# Side-chain swaps in a nanobody against an Hpt domain protein

The target was an Hpt domain-containing protein from Sphingorhabdus sp., possibly just one domain of it. The site was a largely helical surface with adjoining loops.

Target sequence: MPNVLTTDKDVLLQAIKDHSEAEEHSSRADDVTDSKTQRSAQRLAERIPAYLENCSHNVTIMQEALDRADFEAVAILGHNLRGSGGAFGFQAITDFGAGLELASEDNDLEKARTLLRALSSYLKGIEIPA

Starting nanobody: QVQLVESGGGLVQPGGSLRLSCAASGSTFSEYAVGWYRQAPGKQRELVAHISIFGRTGYADSVKGRFTISRDNAKNTVYLQMNSLKPEDTAVYYCNEALYPDFNNRAYVRPLNDSWGQGTQVTVSS

Predicted starting complex, target first:
Amino acid sequence: MPNVLTTDKDVLLQAIKDHSEAEEHSSRADDVTDSKTQRSAQRLAERIPAYLENCSHNVTIMQEALDRADFEAVAILGHNLRGSGGAFGFQAITDFGAGLELASEDNDLEKARTLLRALSSYLKGIEIPA
Amino acid sequence: QVQLVESGGGLVQPGGSLRLSCAASGSTFSEYAVGWYRQAPGKQRELVAHISIFGRTGYADSVKGRFTISRDNAKNTVYLQMNSLKPEDTAVYYCNEALYPDFNNRAYVRPLNDSWGQGTQVTVSS
């Protein structure tokens, strides 16, 4: 039986919008900027599809790098994912990036492959309306 | 796919405790987040708690402070410790693998599998 517990796209879009609003309010003390906050949230939401496409491309690069045991490439891309995921509202991407970076520093091929499969599955599960 | 089996339900008085288990078979257990869901009669199934492969957890507001989710990868098992149980916690509880353990501290968890196990009944009644 197909399980349709949520409208995944609507839930994801709302979470992205909520994250954008929270990020812009983190250091504010003034309500006068509400219209700027709303426009900034819209601009972030518009960049998310391109960000996720870039993450998927980096997964492909890291898969190829692991096939030749190039841990330096995986560590660099893992570091970039760790640094960027939170800004786009994807704590899971930050966590995967940190895990890939650590596995690469340890030359732990099996752990790196496991994390990369999990990241690939995570990214495939995200659908953003066109 | 990984087969998940729920257990540990039962009849308990208000204020009581139960620990639910979600046991998995298969070599991919450590690759997925796990969510606990519940469905009361006449209601939609709702997410109760989730845990990522990195140990990050999240809870529905209705259970925060009372329920604790944990995982033991050596036993391929996820637990839901339920304390201070209330009649409104009465439901069939299900576990499922999930792809989205959290999103900026919000529970954004989509079940990975379209099929569900039998679940485990929790009844809180005086």

All structures and binding outcomes here were predicted computationally, and none was measured. Numbering is sequential along each chain, without an antibody scheme. Each design made swaps in the template, meaning the best nanobody so far.

## 1. Tyr100→Lys/Asp114→Ser

In CDR3, Tyr100 lay against target Tyr122, Gly125 and Ile126 and hydrogen-bonded to the Gly125 backbone, while Asp114 grazed target Asn3. Predicted binding was weaker, with no reliable placement. Lysine may have replaced the ring's packing poorly in this arrangement.

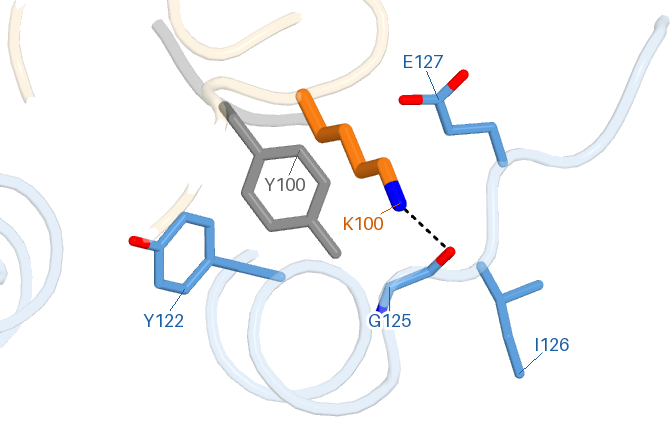
Tyr100→Lys near target Tyr122, Gly125 and Ile126, with the old side chain gray, the new one orange and target residues blue. The close-ups each come from a single predicted structure, whose polar contacts are dashed; the text counts only contacts that most of the models share.

## 2. Phe54→Tyr/Tyr100→Asn

Phe54 in CDR2 rested on target Asp95, Phe96 and Leu115, and Tyr100 on the target's Tyr122 patch. Computed binding went down sharply, leaving the pose uncertain. Burying a hydroxyl at 54 or losing the ring at 100 could each have been costly.

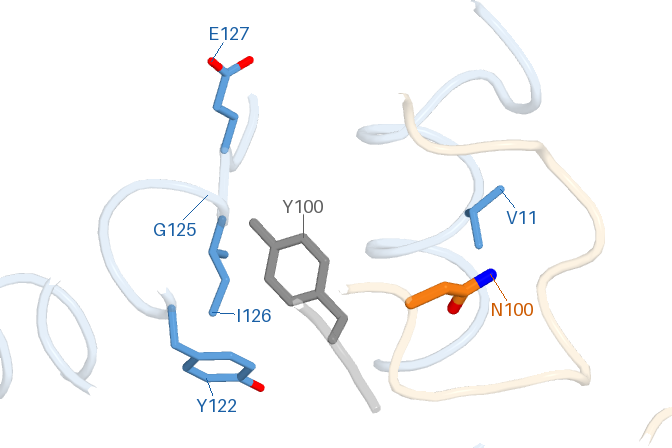
Tyr100→Asn, overlaid on the template's pose, near target Val11, Tyr122 and Ile126.

## 3. Arg56→Lys/Leu99→Val/Tyr100→Pro/Ser115→Arg

Arg56 met target Gln91 and formed a salt bridge with Asp95. Leu99 touched target Ser121, Tyr100 covered its patch, and Ser115 had no steady partner. The set was predicted to be harmful, and the starting nanobody remained the template. No dependable pose emerged, though losing Tyr100 was again a plausible cause.

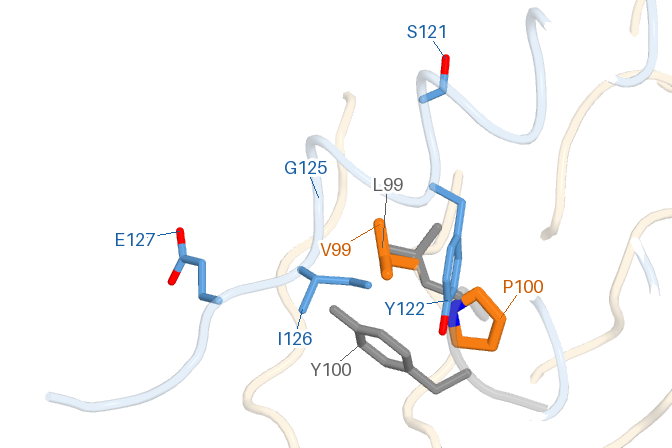
Tyr100→Pro and Leu99→Val beside target Ser121, Tyr122 and Gly125.

## 4. Pro101→Ile/Phe103→Tyr

In CDR3, Pro101 only brushed target Tyr122, while Phe103 sat among target Ala15, Ile16, His19, Gly89 and Phe90. Predicted binding was much stronger, and this became the template.

The pose shifted. Ile101 nestled against target Leu12, Gly125 and Ile126. Tyr103 additionally reached target Leu12 and Ile48 and hydrogen-bonded to His19. Binder Asp102 gained hydrogen bonds to target Tyr122, and binder Tyr108 met target Asp8. Isoleucine probably filled hydrophobic space, while tyrosine suited a greasy pocket offering one polar partner, but neither swap was tested alone.

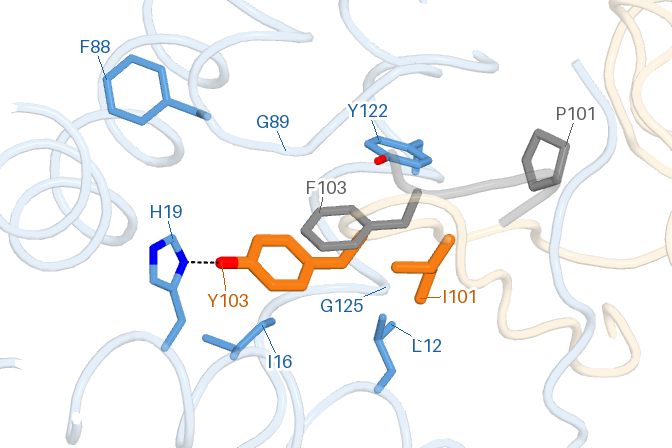
Phe103→Tyr and Pro101→Ile among target Leu12, Ile16, His19 and Tyr122.

## 5. Phe54→Val/Ile101→Val

Phe54 contacted target Asp95, Phe96 and Leu115, and Ile101 contacted target Leu12, Gly125 and Ile126. Computed binding dropped steeply, with no trustworthy pose. Both side chains stayed hydrophobic but shrank, suggesting that reach mattered at one or both positions.

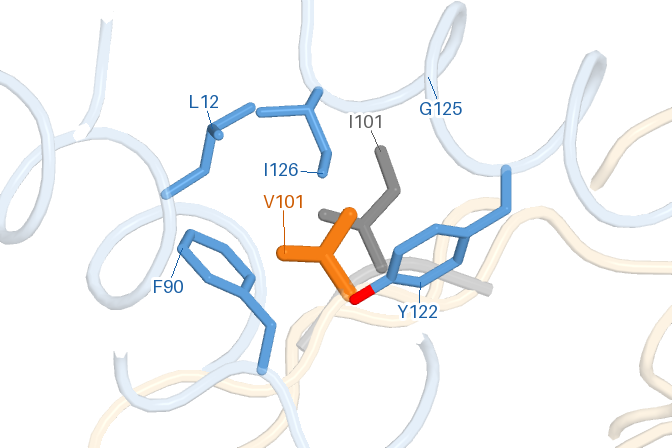
Ile101→Val near target Leu12, Tyr122 and Ile126.

## 6. Thr57→Asp/Asn105→Gly

Thr57 in CDR2 and Asn105 in CDR3 made backbone-to-backbone hydrogen bonds with target Asn3 and Val4, respectively. The pair was predicted to be helpful and was carried forward.

Gly105 kept its bond, Asp57 merely skimmed target Pro2 and Asn3, and binder Ile101 gained contact with target Tyr122. Glycine may have eased the loop's turn, but the contacts did not clearly explain the gain.

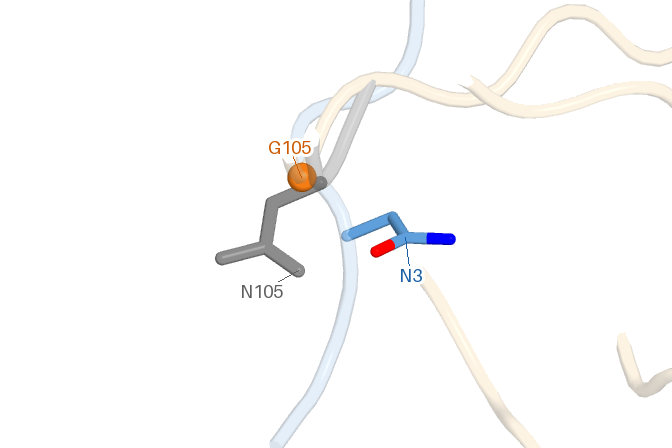
Asn105→Gly beside target Asn3.

## 7. Ser30→Gly/Ser52→Asp/Tyr59→Ala/Tyr100→Asp

Ser30 in CDR1 grazed target Thr114. In CDR2, Ser52 had no steady partner and Tyr59 brushed target Leu5. Tyr100 by now hydrogen-bonded to target Asn3. Computed binding went up, and all four swaps entered the template.

The new residues hardly engaged the target, with Asp100 just reaching its Tyr122. Elsewhere, binder Glu31 moved its packing from target Thr114 to Arg117, binder Asp102 gained target Phe90, and binder Tyr108 traded target Asp8 and Lys9 for Val11. The benefit may have been indirect. Tyr100 had probably become dispensable once Ile101 occupied its former patch.

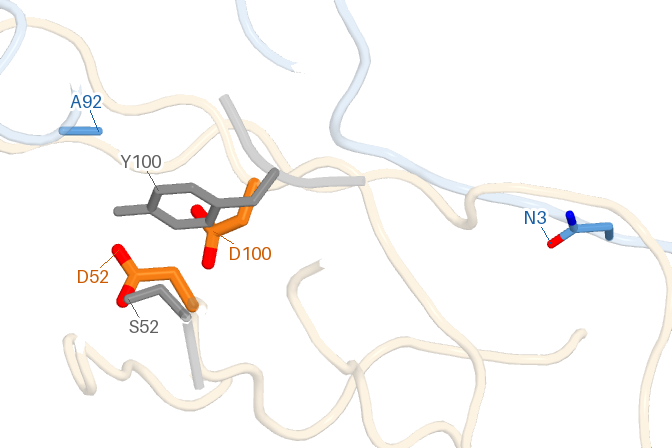
Tyr100→Asp and Ser52→Asp with target Asn3 and Ala92.

## 8. Phe54→Met/Arg56→Asn

Phe54 leaned on target Asp95 and Phe96, while Arg56 lay along target Gln91 and Ala92 and paired with Asp95. Predicted binding was far weaker, and the pose was unresolved. Methionine lacks a flat ring and asparagine cannot form a salt bridge, so CDR2 likely lost its hold.

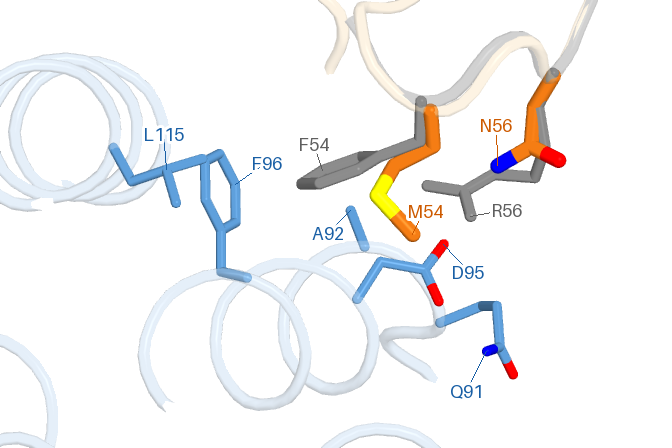
Phe54→Met/Arg56→Asn, overlaid on the template's pose, near target Gln91, Asp95 and Phe96.

## 9. Ile101→Trp/Arg110→Tyr

Ile101 fitted among target Leu12, Tyr122, Gly125 and Ile126. Arg110 in CDR3 touched target Lys9 despite their like charges. The swaps were predicted to be very harmful and gave no reliable complex. Tryptophan was possibly too bulky, outweighing any relief of repulsion.

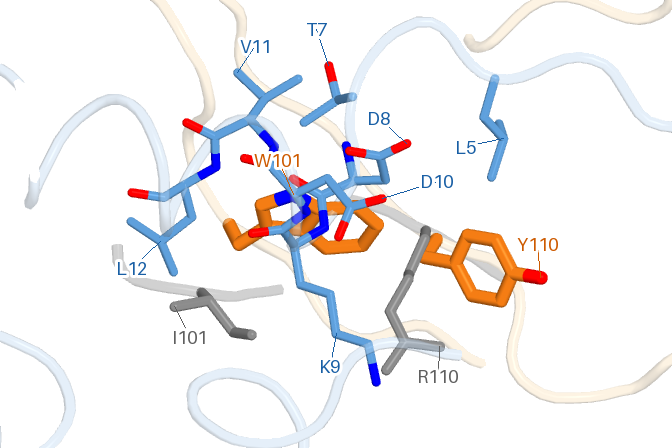
Ile101→Trp/Arg110→Tyr, overlaid on the template's pose, near target Asp8, Lys9 and Leu12.

## 10. Glu31→Gly/Tyr103→Trp

Glu31 formed a salt bridge with target Arg117. Tyr103 filled the target pocket of Leu12, Ile16, Ile48, Gly89 and Phe90, bonding to His19. Computed binding fell a long way.

In a shifted pose, Trp103 lay on target Gln14 and Ala15 and hydrogen-bonded to Asp18. The salt bridge was gone, and binder Ile101 lost target Tyr122, Gly125 and Ile126. The larger ring apparently could not fit the pocket.

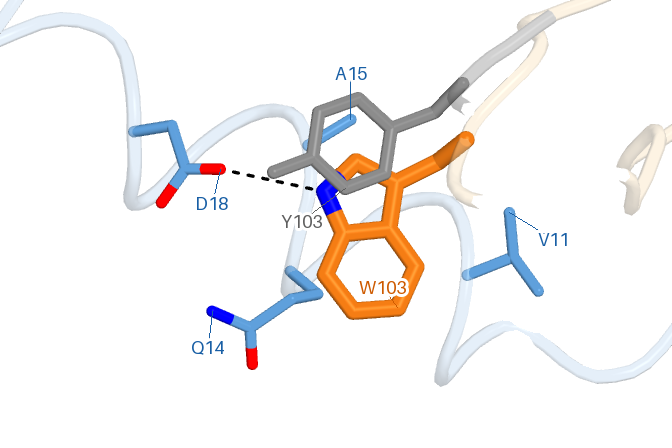
Tyr103→Trp near target Gln14, Ala15 and Asp18, with the template overlaid on the new pose.

## 11. Gly30→Ser/Asp100→Tyr/Tyr103→Phe/Asn104→Gly

Gly30 and Asp100 lightly touched target Thr114 and Tyr122, respectively. Tyr103 bonded to target His19, and Asn104 shared a backbone hydrogen bond with target Gly89. Predicted binding was much weaker, without a settled pose. Phenylalanine removed the hydroxyl, and glycine may have loosened the loop, though the four effects could not be separated.

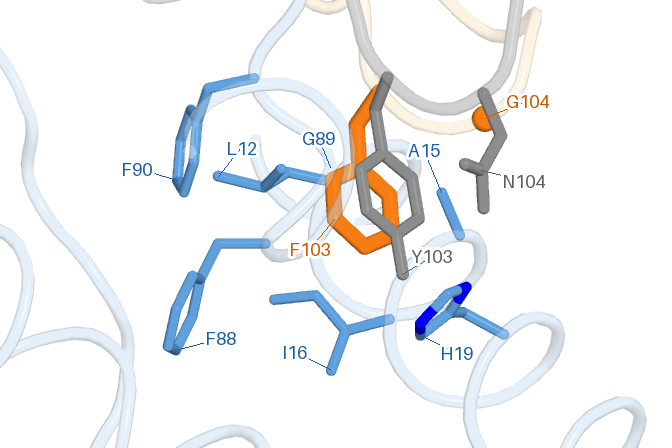
Tyr103→Phe and Asn104→Gly near target Ile16, His19 and Gly89.

## 12. Asp102→Val/Tyr103→Leu

Next to the pocket-filling Tyr103, Asp102 touched target Phe90 and hydrogen-bonded to target Tyr122 and the backbone of Gln91 and Ala92. This pair was predicted to be strongly harmful.

Val102 only grazed target Gln91, and Leu103 retained just target Ile16, His19 and Gly89. Neither side chain can hydrogen-bond, which probably explained much of the loss, along with thinner packing.

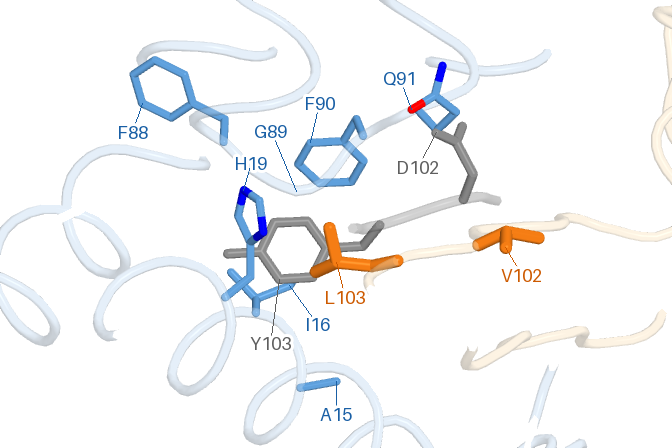
Tyr103→Leu and Asp102→Val near target His19, Phe90 and Gln91.

## 13. Asp102→Met/Val109→Gln/Arg110→Glu/Pro111→Tyr

Asp102 held its hydrogen-bond network, Val109 brushed target Thr7, Arg110 met target Lys9, and Pro111 had no lasting contact. Computed binding went down heavily, and no placement was convincing. Glutamate might have suited the target's lysine, but losing the aspartate's bonds plausibly mattered more.

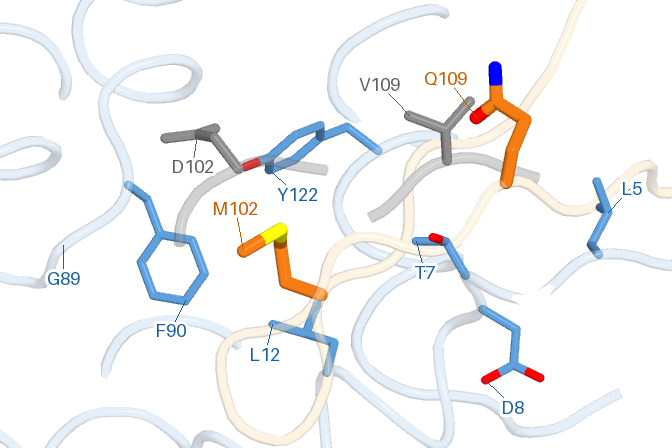
Asp102→Met and Val109→Gln, overlaid on the template's pose, near target Thr7, Phe90 and Tyr122.

## 14. Ile101→Phe/Ala107→Tyr

Ile101 occupied the patch around target Leu12 and Ile126, while Ala107 had no steady partner. Predicted binding was weaker.

The pose shifted, putting Phe101 against target Val11, Leu12, Ala15, Tyr122 and Ile126, while Tyr107 found no partner. Binder Tyr103 lost target Leu12 and its hydrogen bond to His19. The ring at 101 seemingly gained its contacts by displacing that tyrosine.

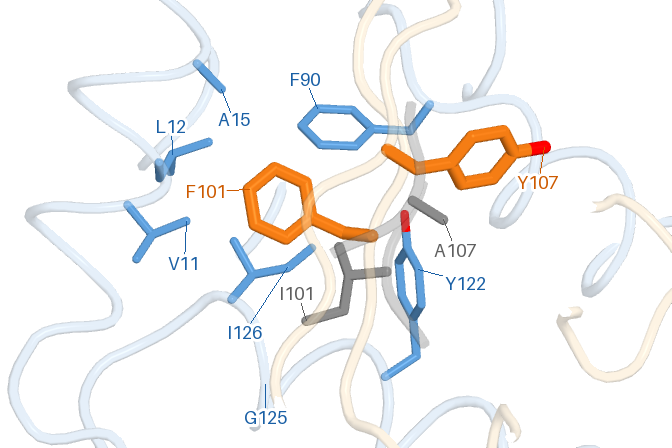
Ile101→Phe/Ala107→Tyr with target Val11, Leu12, Tyr122 and Ile126.

## 15. Gly30→Tyr/Tyr32→Leu/Leu99→Phe/Val109→Met

All four made glancing contacts: Gly30 with target Thr114, Tyr32 with target Ser121, Leu99 with target Ser121 and Gly125, and Val109 with target Thr7. The combination was predicted to be very harmful. With no dependable pose, contacts offered no explanation, though crowding at the rim was possible.

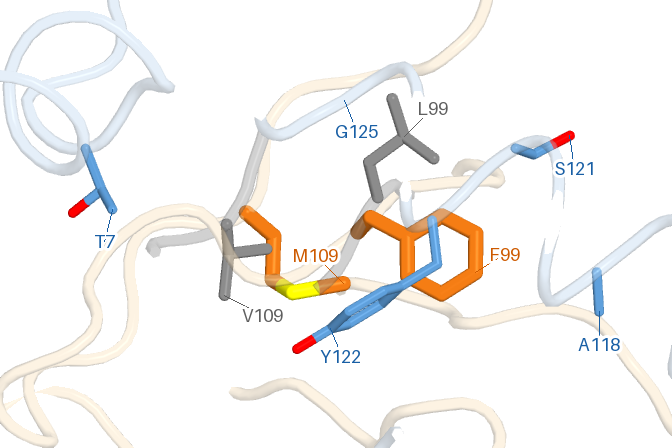
Leu99→Phe and Val109→Met, overlaid on the template's pose, near target Thr7, Ser121 and Gly125.

## What this target wants from a binder

Design 7 was the best overall, combining its swaps with those of designs 4 and 6 for far stronger predicted binding than the start.

Final nanobody: QVQLVESGGGLVQPGGSLRLSCAASGSTFGEYAVGWYRQAPGKQRELVAHIDIFGRDGAADSVKGRFTISRDNAKNTVYLQMNSLKPEDTAVYYCNEALDIDYNGRAYVRPLNDSWGQGTQVTVSS

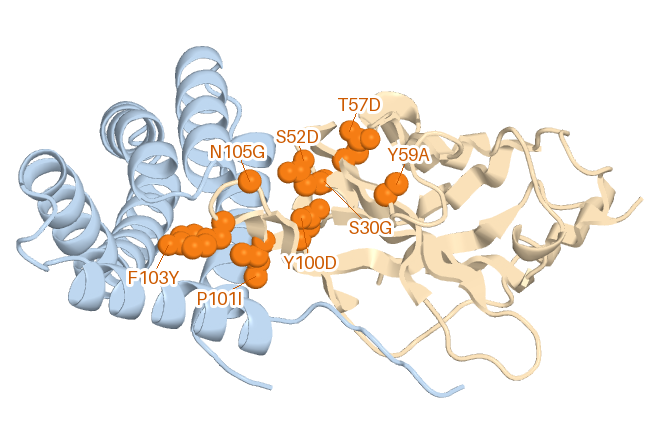
The final complex, with the target pale blue, the binder pale orange and side chains that differ from the start as orange spheres.

The predictions favored a closely fitted CDR3 core. It had a medium-sized hydrophobe, Ile101, between target Leu12 and Ile126, and a short hydrogen-bond acceptor, Asp102, facing target Gln91, Ala92 and Tyr122. Tyr103 filled the hydrophobic pocket while bonding to target His19, and the Asn104 backbone paired with target Gly89.

Around that core, they favored keeping hydrophobic Ile53 and aromatic Phe54 on target Phe96, Tyr108 on target Val11 and Leu12, and salt bridges from Arg56 to target Asp95 and from Glu31 to target Arg117.

Because swaps always came in groups, single-position rules remain inferences. Still, the predictions argued against smaller or aromatic residues at binder position 101, hydrophobic ones at 102, replacing Tyr103 or Phe54, and adding bulk at several rim positions at once.